# A nanobody built around a nuclease's isoleucine

At the end of a helix in a nuclease from Actinomycetes sits an isoleucine, a greasy side chain on a surface rich in charged ones. Here a nanobody surrounds it with aromatic rings, and we follow what happens as the nanobody is mutated.

The target, possibly a single domain of the nuclease: MKEKHLENELKKSVAAIGGICRKLVSPGVTGVPDRICLKSGRVIFAEVKAPGAKPRPIQNRRIKQLQGQGFQVFVVDSVDGIAEVADALQAA

The starting nanobody: QWQLVESGGGLVQAGGSLRLSCTASGFTISNDPMGWYRQTAGNEREWVAAIFLGGGTYYADSVKGRFTISRDNAKNTVYLQMNSLKPEDTAVYYCAAIGYDEDYPDYVLYYWGQGTPVTVSS

Predicted structure:
Amino acid sequence: MKEKHLENELKKSVAAIGGICRKLVSPGVTGVPDRICLKSGRVIFAEVKAPGAKPRPIQNRRIKQLQGQGFQVFVVDSVDGIAEVADALQAA
Amino acid sequence: QWQLVESGGGLVQAGGSLRLSCTASGFTISNDPMGWYRQTAGNEREWVAAIFLGGGTYYADSVKGRFTISRDNAKNTVYLQMNSLKPEDTAVYYCAAIGYDEDYPDYVLYYWGQGTPVTVSS
């Protein structure tokens, strides 16, 4: 499964539960998570990777910075990871 | 040419049950997340329930425990079982398939049915 296909499945799945999944771009700041997912006042960041791939060191630093501000950040490398994002957006 | 057709709506008394069906033609539902939405006059469509490719199901808080979404891939059909119906469930119910736009890949495409009206009387 390619990273792009997994990213498309994430977008569709977030939309399917009434949420919004947008590309996150931060000019001048590298390594931010690929996606910001929004639903019902919840904000979830997601870094999409091909199966078995891991975030680069700069990406891990950005993940920790966001987590330090109280946000959930998921590394999504499978359809199970997409379900985890959906569960978090649903506030279960 | 593709189509989603909802059926099973009608008039039911509060506390009653209905089962909605949504049958696809021209495409296969097993490859997309599917959802049910509803709409009352003057309002935007409200998300109700979703079923993912892996079989996970999700529900709006207002219907949790009362509604069940399911899928029969052999019949190319998605169902919404609605139990313990309330007058506030009165709406036109729409089935949707969720795809993506290759020309605008940051957007999703909704494939909507025509809707099936549900009225819950007191």

Every structure and every effect on binding here is a computed estimate, and none has been measured. Residues are numbered sequentially along each chain, without an antibody numbering scheme.

The isoleucine is the target's Ile17, and the nanobody covers it with Trp47 from the framework and Ala50, Phe52 and Tyr58 from the CDR2 loop. CDR1 meets the target's Lys12, while CDR3 runs along the same helix and reaches its Lys23 and Arg35. A script chooses the mutations and applies them to the best design so far, which we call the parent.

## CDR3 along the helix and strands

The first mutant has histidine in place of Leu53 in CDR2, with tryptophan in place of Pro105 and tyrosine in place of Asp106 in CDR3. Predicted affinity falls. Asp106 forms a salt bridge with the target's Arg35 and a hydrogen bond to its Lys23 backbone, whereas the uncharged tyrosine finds no lasting partner. Trp105 trades a backbone hydrogen bond with the target's Lys11 for contact with its Lys4, and His53 only grazes the target's Glu9, where leucine rested. Any of these losses could contribute.

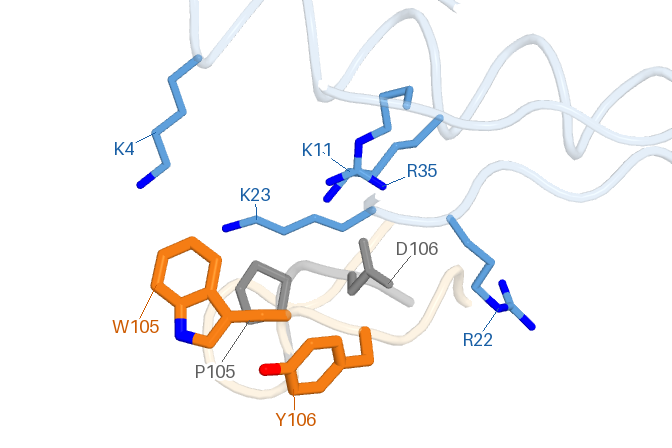
Tyrosine in place of Asp106 and tryptophan in place of Pro105 near the target's Lys4, Lys11, Lys23 and Arg35, with old side chains gray, new ones orange and target residues blue. These views use one predicted model apiece and draw its polar contacts as dashes; a bond that most other predictions lack is treated as absent in the text.

Next come valine in place of Ile98 and histidine in place of Tyr100, both in CDR3. The pair is expected to enhance affinity. Valine lies against the target's Lys12 and Ala16 just as isoleucine does, and histidine takes over the contact with its Asn8. Both side chains are smaller, but the contacts do not explain the gain. This mutant becomes the parent.

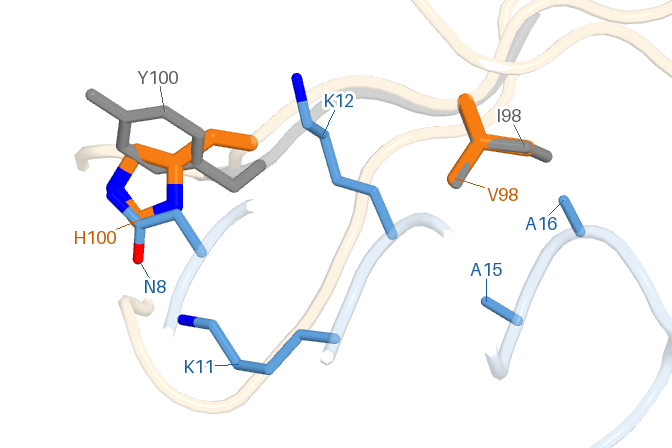
Valine in place of Ile98 and histidine in place of Tyr100, with the target's Asn8, Lys12 and Ala16.

With glycine in place of Val98 and glutamate in place of Tyr110, again in CDR3, the nanobody is predicted to bind more weakly. Glycine has no side chain to lay against the target's Lys12 and Ala16. Tyr110 covers the target's Ala15 and hydrogen-bonds to its backbone, and glutamate does neither. Both mutations probably leave the helix's alanines less well buried.

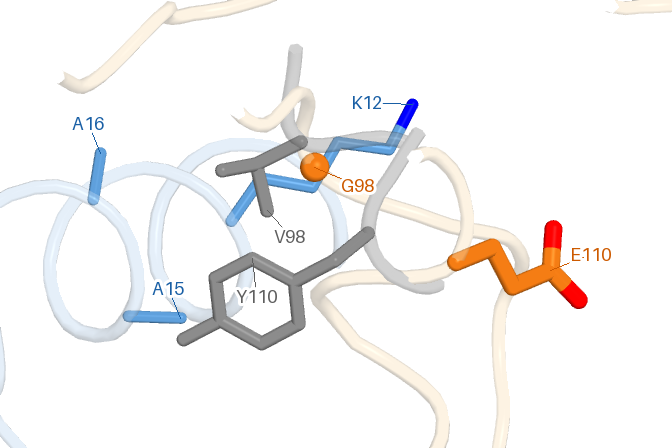
Glycine in place of Val98 and glutamate in place of Tyr110, beside the target's Lys12, Ala15 and Ala16.

## The helix face from Lys12 to Ile17

One mutation goes into each CDR: valine in place of Pro33, glycine in place of Ala50 and glutamate in place of Asp106. Predicted affinity falls sharply. Glutamate preserves the aspartate's contacts, which points suspicion at the other two. Val33 shifts from the target's Lys12 to its Ser13 and Ala16, and the nanobody's neighboring Asp32 loses its salt bridge to that lysine. Gly50 lacks the methyl group that fits against the target's Ala16 and Ile17.

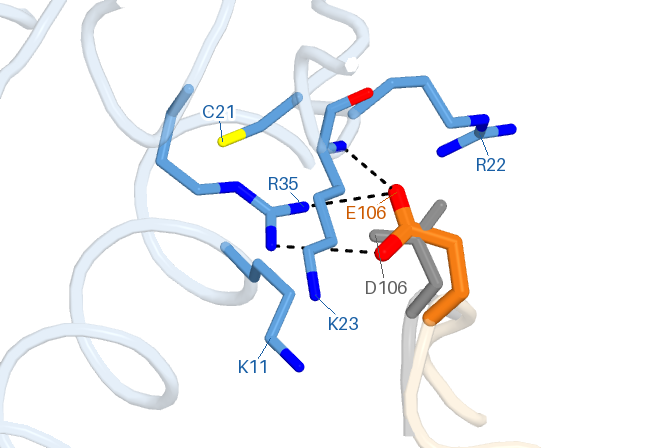
Glutamate in place of Asp106, with the target's Arg22, Lys23 and Arg35.

Tyrosine in place of Phe52, asparagine in place of Val98 and aspartate in place of Val108 are together computed to be very unfavorable. The model cannot place this mutant reliably, so only the old contacts can be read. Phe52 lies on the target's Ser13, Ile17 and Ala86, and the CDR3 valines cover its Lys11, Lys12, Ala15 and Ala16. Making all three more polar at once plausibly raises the cost of burying them.

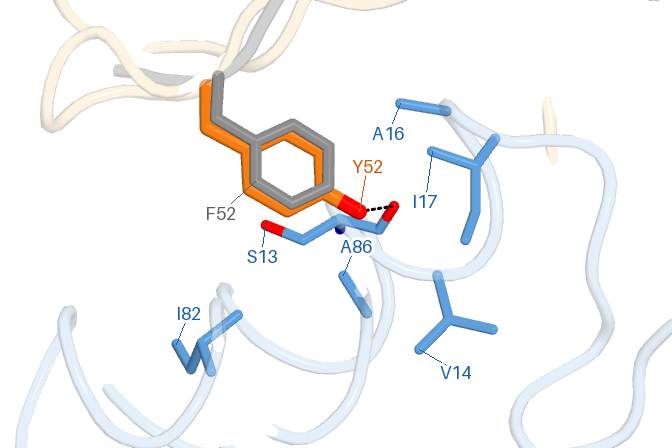
Tyrosine in place of Phe52, with the target's Ser13, Ile17 and Ala86.

Another mutant carries leucine in place of Asp32 and alanine in place of Pro33 in CDR1, plus arginine in place of Gly99 in CDR3. It is expected to be a weaker binder. The target's Lys12 loses both the aspartate's salt bridge and the proline's packing, and Ala33 only brushes the helix. Arg99, like the glycine, hardly reaches that lysine, though a positive charge nearby may be unwelcome.

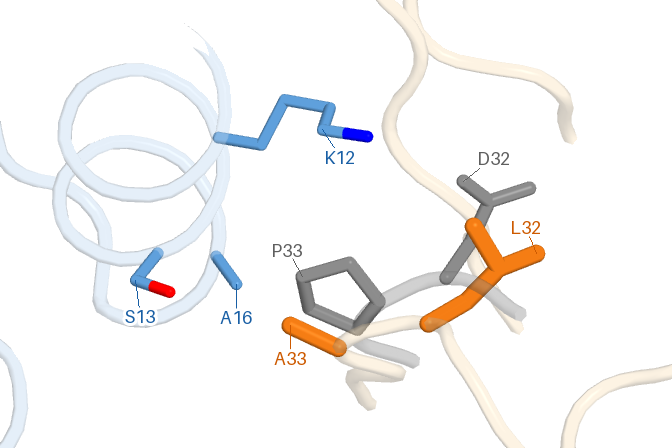
Alanine in place of Pro33 and leucine in place of Asp32, near the target's Lys12, Ser13 and Ala16.

## Across the site, from Asp87 to Arg35

Glutamate in place of Tyr58 and tryptophan in place of Val108 are expected to reduce affinity greatly. Tyr58 spans two target helices, touching Ile17, Ala86 and Gln90 and hydrogen-bonding to Asp87. Glutamate loses the isoleucine and brings its negative charge close to that aspartate. Meanwhile the bulky Trp108 leaves the target's Lys11 and Lys12 for its Ile20 and Arg22, and the nanobody's Asp106 loses its hydrogen bond to the target's Lys23.

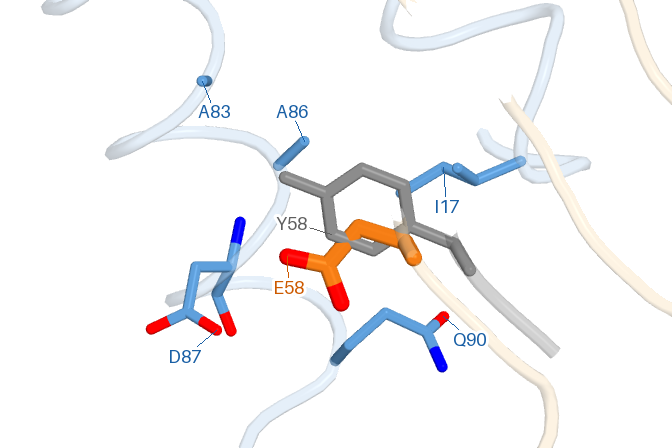
Glutamate in place of Tyr58, among the target's Ile17, Ala86, Asp87 and Gln90.

With valine in place of Ala50, arginine in place of Tyr58 and leucine in place of Asp106, predicted affinity falls steeply. No dependable binding geometry emerges. Judging from the parent, valine may crowd the target's Ala16 and Ile17, arginine removes the ring over that isoleucine, and leucine cannot form a salt bridge with the target's Arg35.

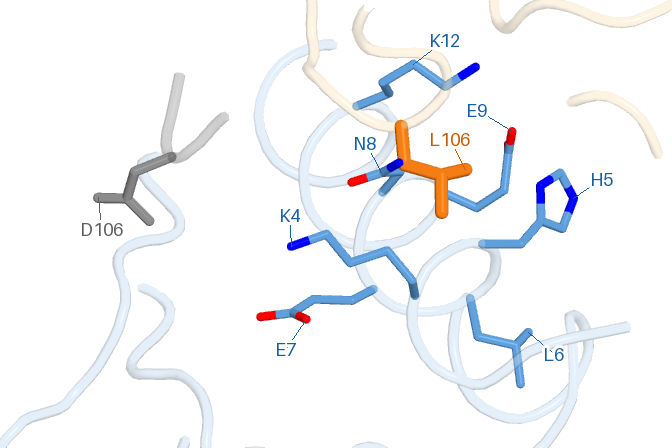
Leucine in place of Asp106, with the mutant laid onto the parent's pose and the target's Lys4 through Glu9 and Lys12 drawn.

The following mutant stays within CDR2, with methionine in place of Ala50 and tryptophan in place of Tyr58. It is predicted to bind far more weakly. Its placement is too uncertain to give new contacts. Both original residues touch the target's Ile17 and both replacements are larger, so there may be too little room, even for hydrophobic side chains.

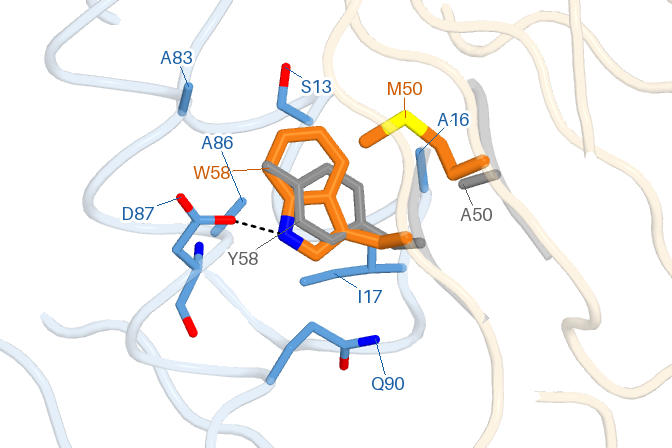
Tryptophan in place of Tyr58 and methionine in place of Ala50, with the target's Ala16, Ile17 and Asp87.

Phenylalanine in place of Leu53, tryptophan in place of His100 and threonine in place of Asp106 are computed to be strongly unfavorable. The new rings do add contact: Phe53 reaches the target's Val79, and Trp100 its Lys11 and Lys12. But Thr106 gives up the aspartate's hold on the target's Arg22, Lys23 and Arg35, and the nanobody's Tyr107 and Val108 lose packing too. The extra aromatic surface apparently does not make up for a loosened CDR3.

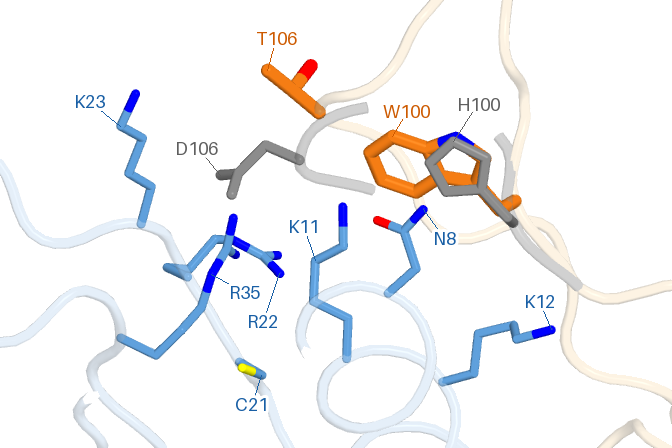
Tryptophan in place of His100 and threonine in place of Asp106, with the target's Asn8, Lys11, Lys12, Lys23 and Arg35.

Tyrosine in place of His100, a return to the starting residue, is paired with glutamate in place of Tyr110. The result is expected to be a much weaker binder. Tyr100 adds contact with the target's Lys11 and Lys12, including a hydrogen bond to the former, while Glu110 again lets go of the target's Ala15. Both mutants with this glutamate fare poorly, which suggests that Tyr110 matters, although the reversion may share the blame.

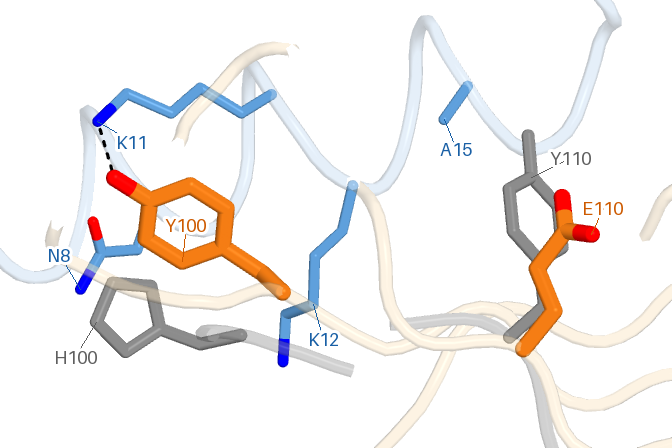
Tyrosine in place of His100 and glutamate in place of Tyr110, beside the target's Asn8, Lys11, Lys12 and Ala15.

Methionine in place of Pro33 and isoleucine in place of Tyr58 are expected to reduce affinity severely. The model settles on no trustworthy complex. Methionine is long and flexible where the parent sets a compact ring against the target's Lys12, and isoleucine has no hydroxyl to offer the target's Asp87. Either could account for the loss.

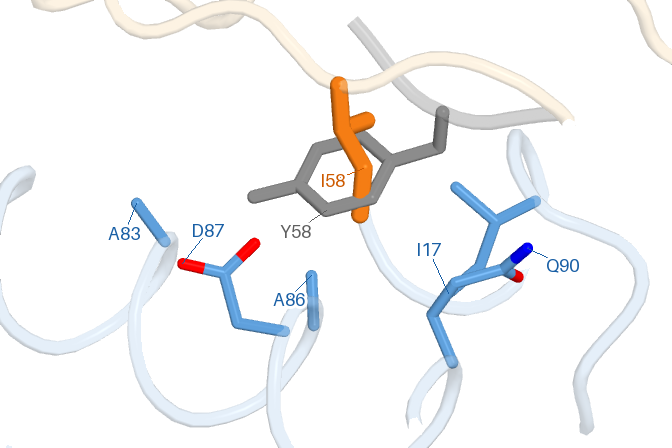
Isoleucine in place of Tyr58, with the target's Ile17, Ala86, Asp87 and Gln90.

Given tyrosine in place of Phe52 and proline in place of Tyr58, the nanobody is predicted to bind much more weakly. Tyr52 keeps the phenylalanine's contacts and adds the target's Ala83. Pro58, however, scarcely reaches the target's Ile17 and Asp87, and the hydrogen bond disappears. The missing ring at position 58 is the likelier cause.

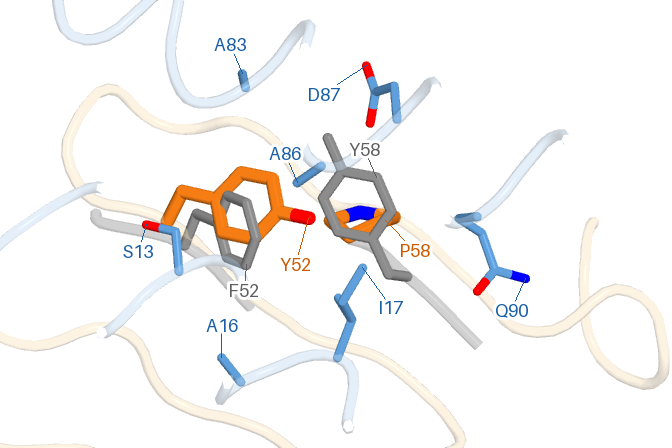
Tyrosine in place of Phe52 and proline in place of Tyr58, near the target's Ser13, Ile17, Ala83 and Asp87.

## The target's charged residues: Glu9, Lys12 and Asp87

Now take threonine in place of Leu53 and arginine in place of Gly56 in CDR2, with serine in place of Val108 in CDR3. Predicted affinity rises. Threonine hydrogen-bonds to the target's Glu9, which leucine merely leans on, and arginine forms a salt bridge with the target's Asp87 from a previously idle position. Serine retains little of the valine's contact with the target's Lys11, Lys12 and Ala15. The new polar partners for the acidic side chains plausibly outweigh that loss, and all three mutations pass into the parent.

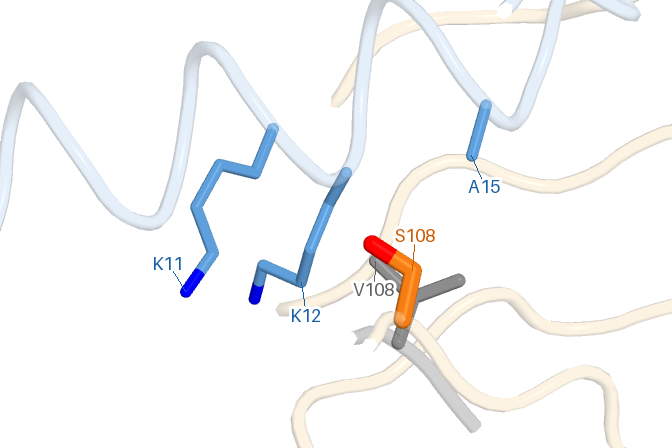
Serine in place of Val108, beside the target's Lys11, Lys12 and Ala15.

Tryptophan in place of Asp32 and glutamine in place of Pro33 in CDR1, with threonine in place of Tyr59 in CDR2, are computed to be highly unfavorable. Thr59 keeps a backbone hydrogen bond to the target's Gln90, and Gln33 keeps the proline's contacts while adding a hydrogen bond to the target's Ser13. Trp32, though, finds no stable partner. The target's Lys12 loses its salt bridge and a hydrogen bond with the nanobody's Asn31 backbone, and the target's Glu9 loses its bond with Thr53. The larger residues may be distorting CDR1 and its surroundings.

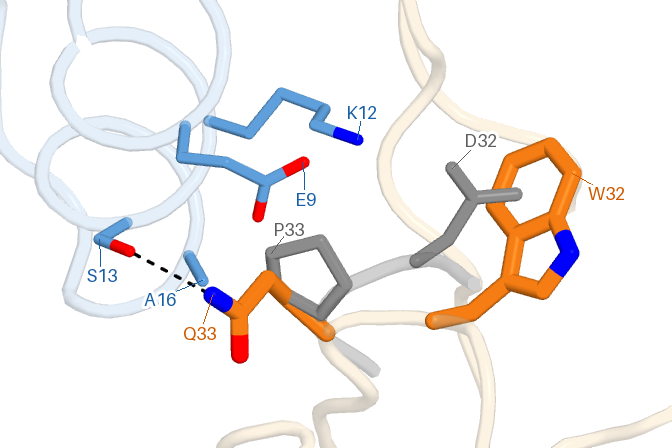
Glutamine in place of Pro33 and tryptophan in place of Asp32, with the target's Glu9, Lys12, Ser13 and Ala16.

With asparagine in place of Asp32 in CDR1, serine in place of Gly54 in CDR2 and aspartate in place of Glu102 in CDR3, the nanobody is predicted to bind more tightly. The contacts offer little explanation. Positions 54 and 102 have no consistent contact before or after, and the target's Lys12 again loses its salt bridge and its bond to the nanobody's Asn31. Thr53 gains packing against the target's Glu9, while Pro33 slips off its Ala16. This mutant becomes the parent, and it suggests that the lost salt bridge alone does not explain the earlier CDR1 results.

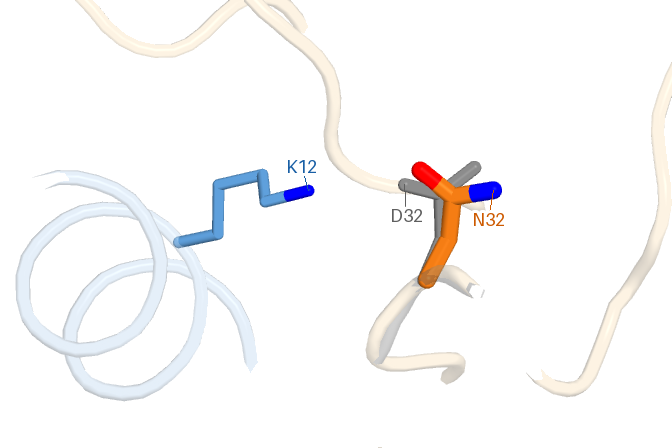
Asparagine in place of Asp32, next to the target's Lys12.

## The whole interface

That last mutant is the best design overall, and it is expected to be a far stronger binder than the starting nanobody. It carries Asn32, Thr53, Ser54, Arg56, Val98, His100, Asp102 and Ser108, and its interface is predicted with confidence.

Its sequence: QWQLVESGGGLVQAGGSLRLSCTASGFTISNNPMGWYRQTAGNEREWVAAIFTSGRTYYADSVKGRFTISRDNAKNTVYLQMNSLKPEDTAVYYCAAVGHDDDYPDYSLYYWGQGTPVTVSS

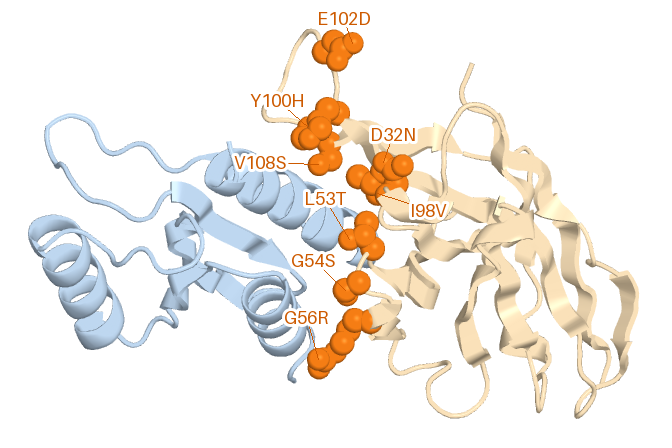
The final complex, with the target pale blue, the nanobody pale orange and the side chains that differ from the start as orange spheres.

Because the mutations always come in groups, lessons about single positions are inferences. Above all, the predictions favor a close-fitting cover for the target's Ile17, made of the nanobody's aromatic Trp47, Phe52 and Tyr58 and the small Ala50. Tyrosine suits position 58 because it supplies both a ring and a hydrogen bond to the target's Asp87. Along the helix from the target's Lys12 to Ala16, they favor compact, nonpolar Pro33 and Val98, with Tyr110 bonding to the target's backbone, as the untested Tyr37 and Trp47 also do.

Around this core, the predictions favor polar partners for charged residues: Asp106 for the target's Arg35, Thr53 for its Glu9 and Arg56 for its Asp87. The nanobody can do without a charge at position 32, and it accepts serine at 108.

The changes to avoid are replacements of Pro33, Ala50, Tyr58 or Asp106, glycine or asparagine at 98, and glutamate at 110, since every mutant carrying one is predicted to bind more weakly. The same holds for every mutant with a new tryptophan. On this surface, the predictions favor keeping the core's fit and matching the charges around it over adding bulk.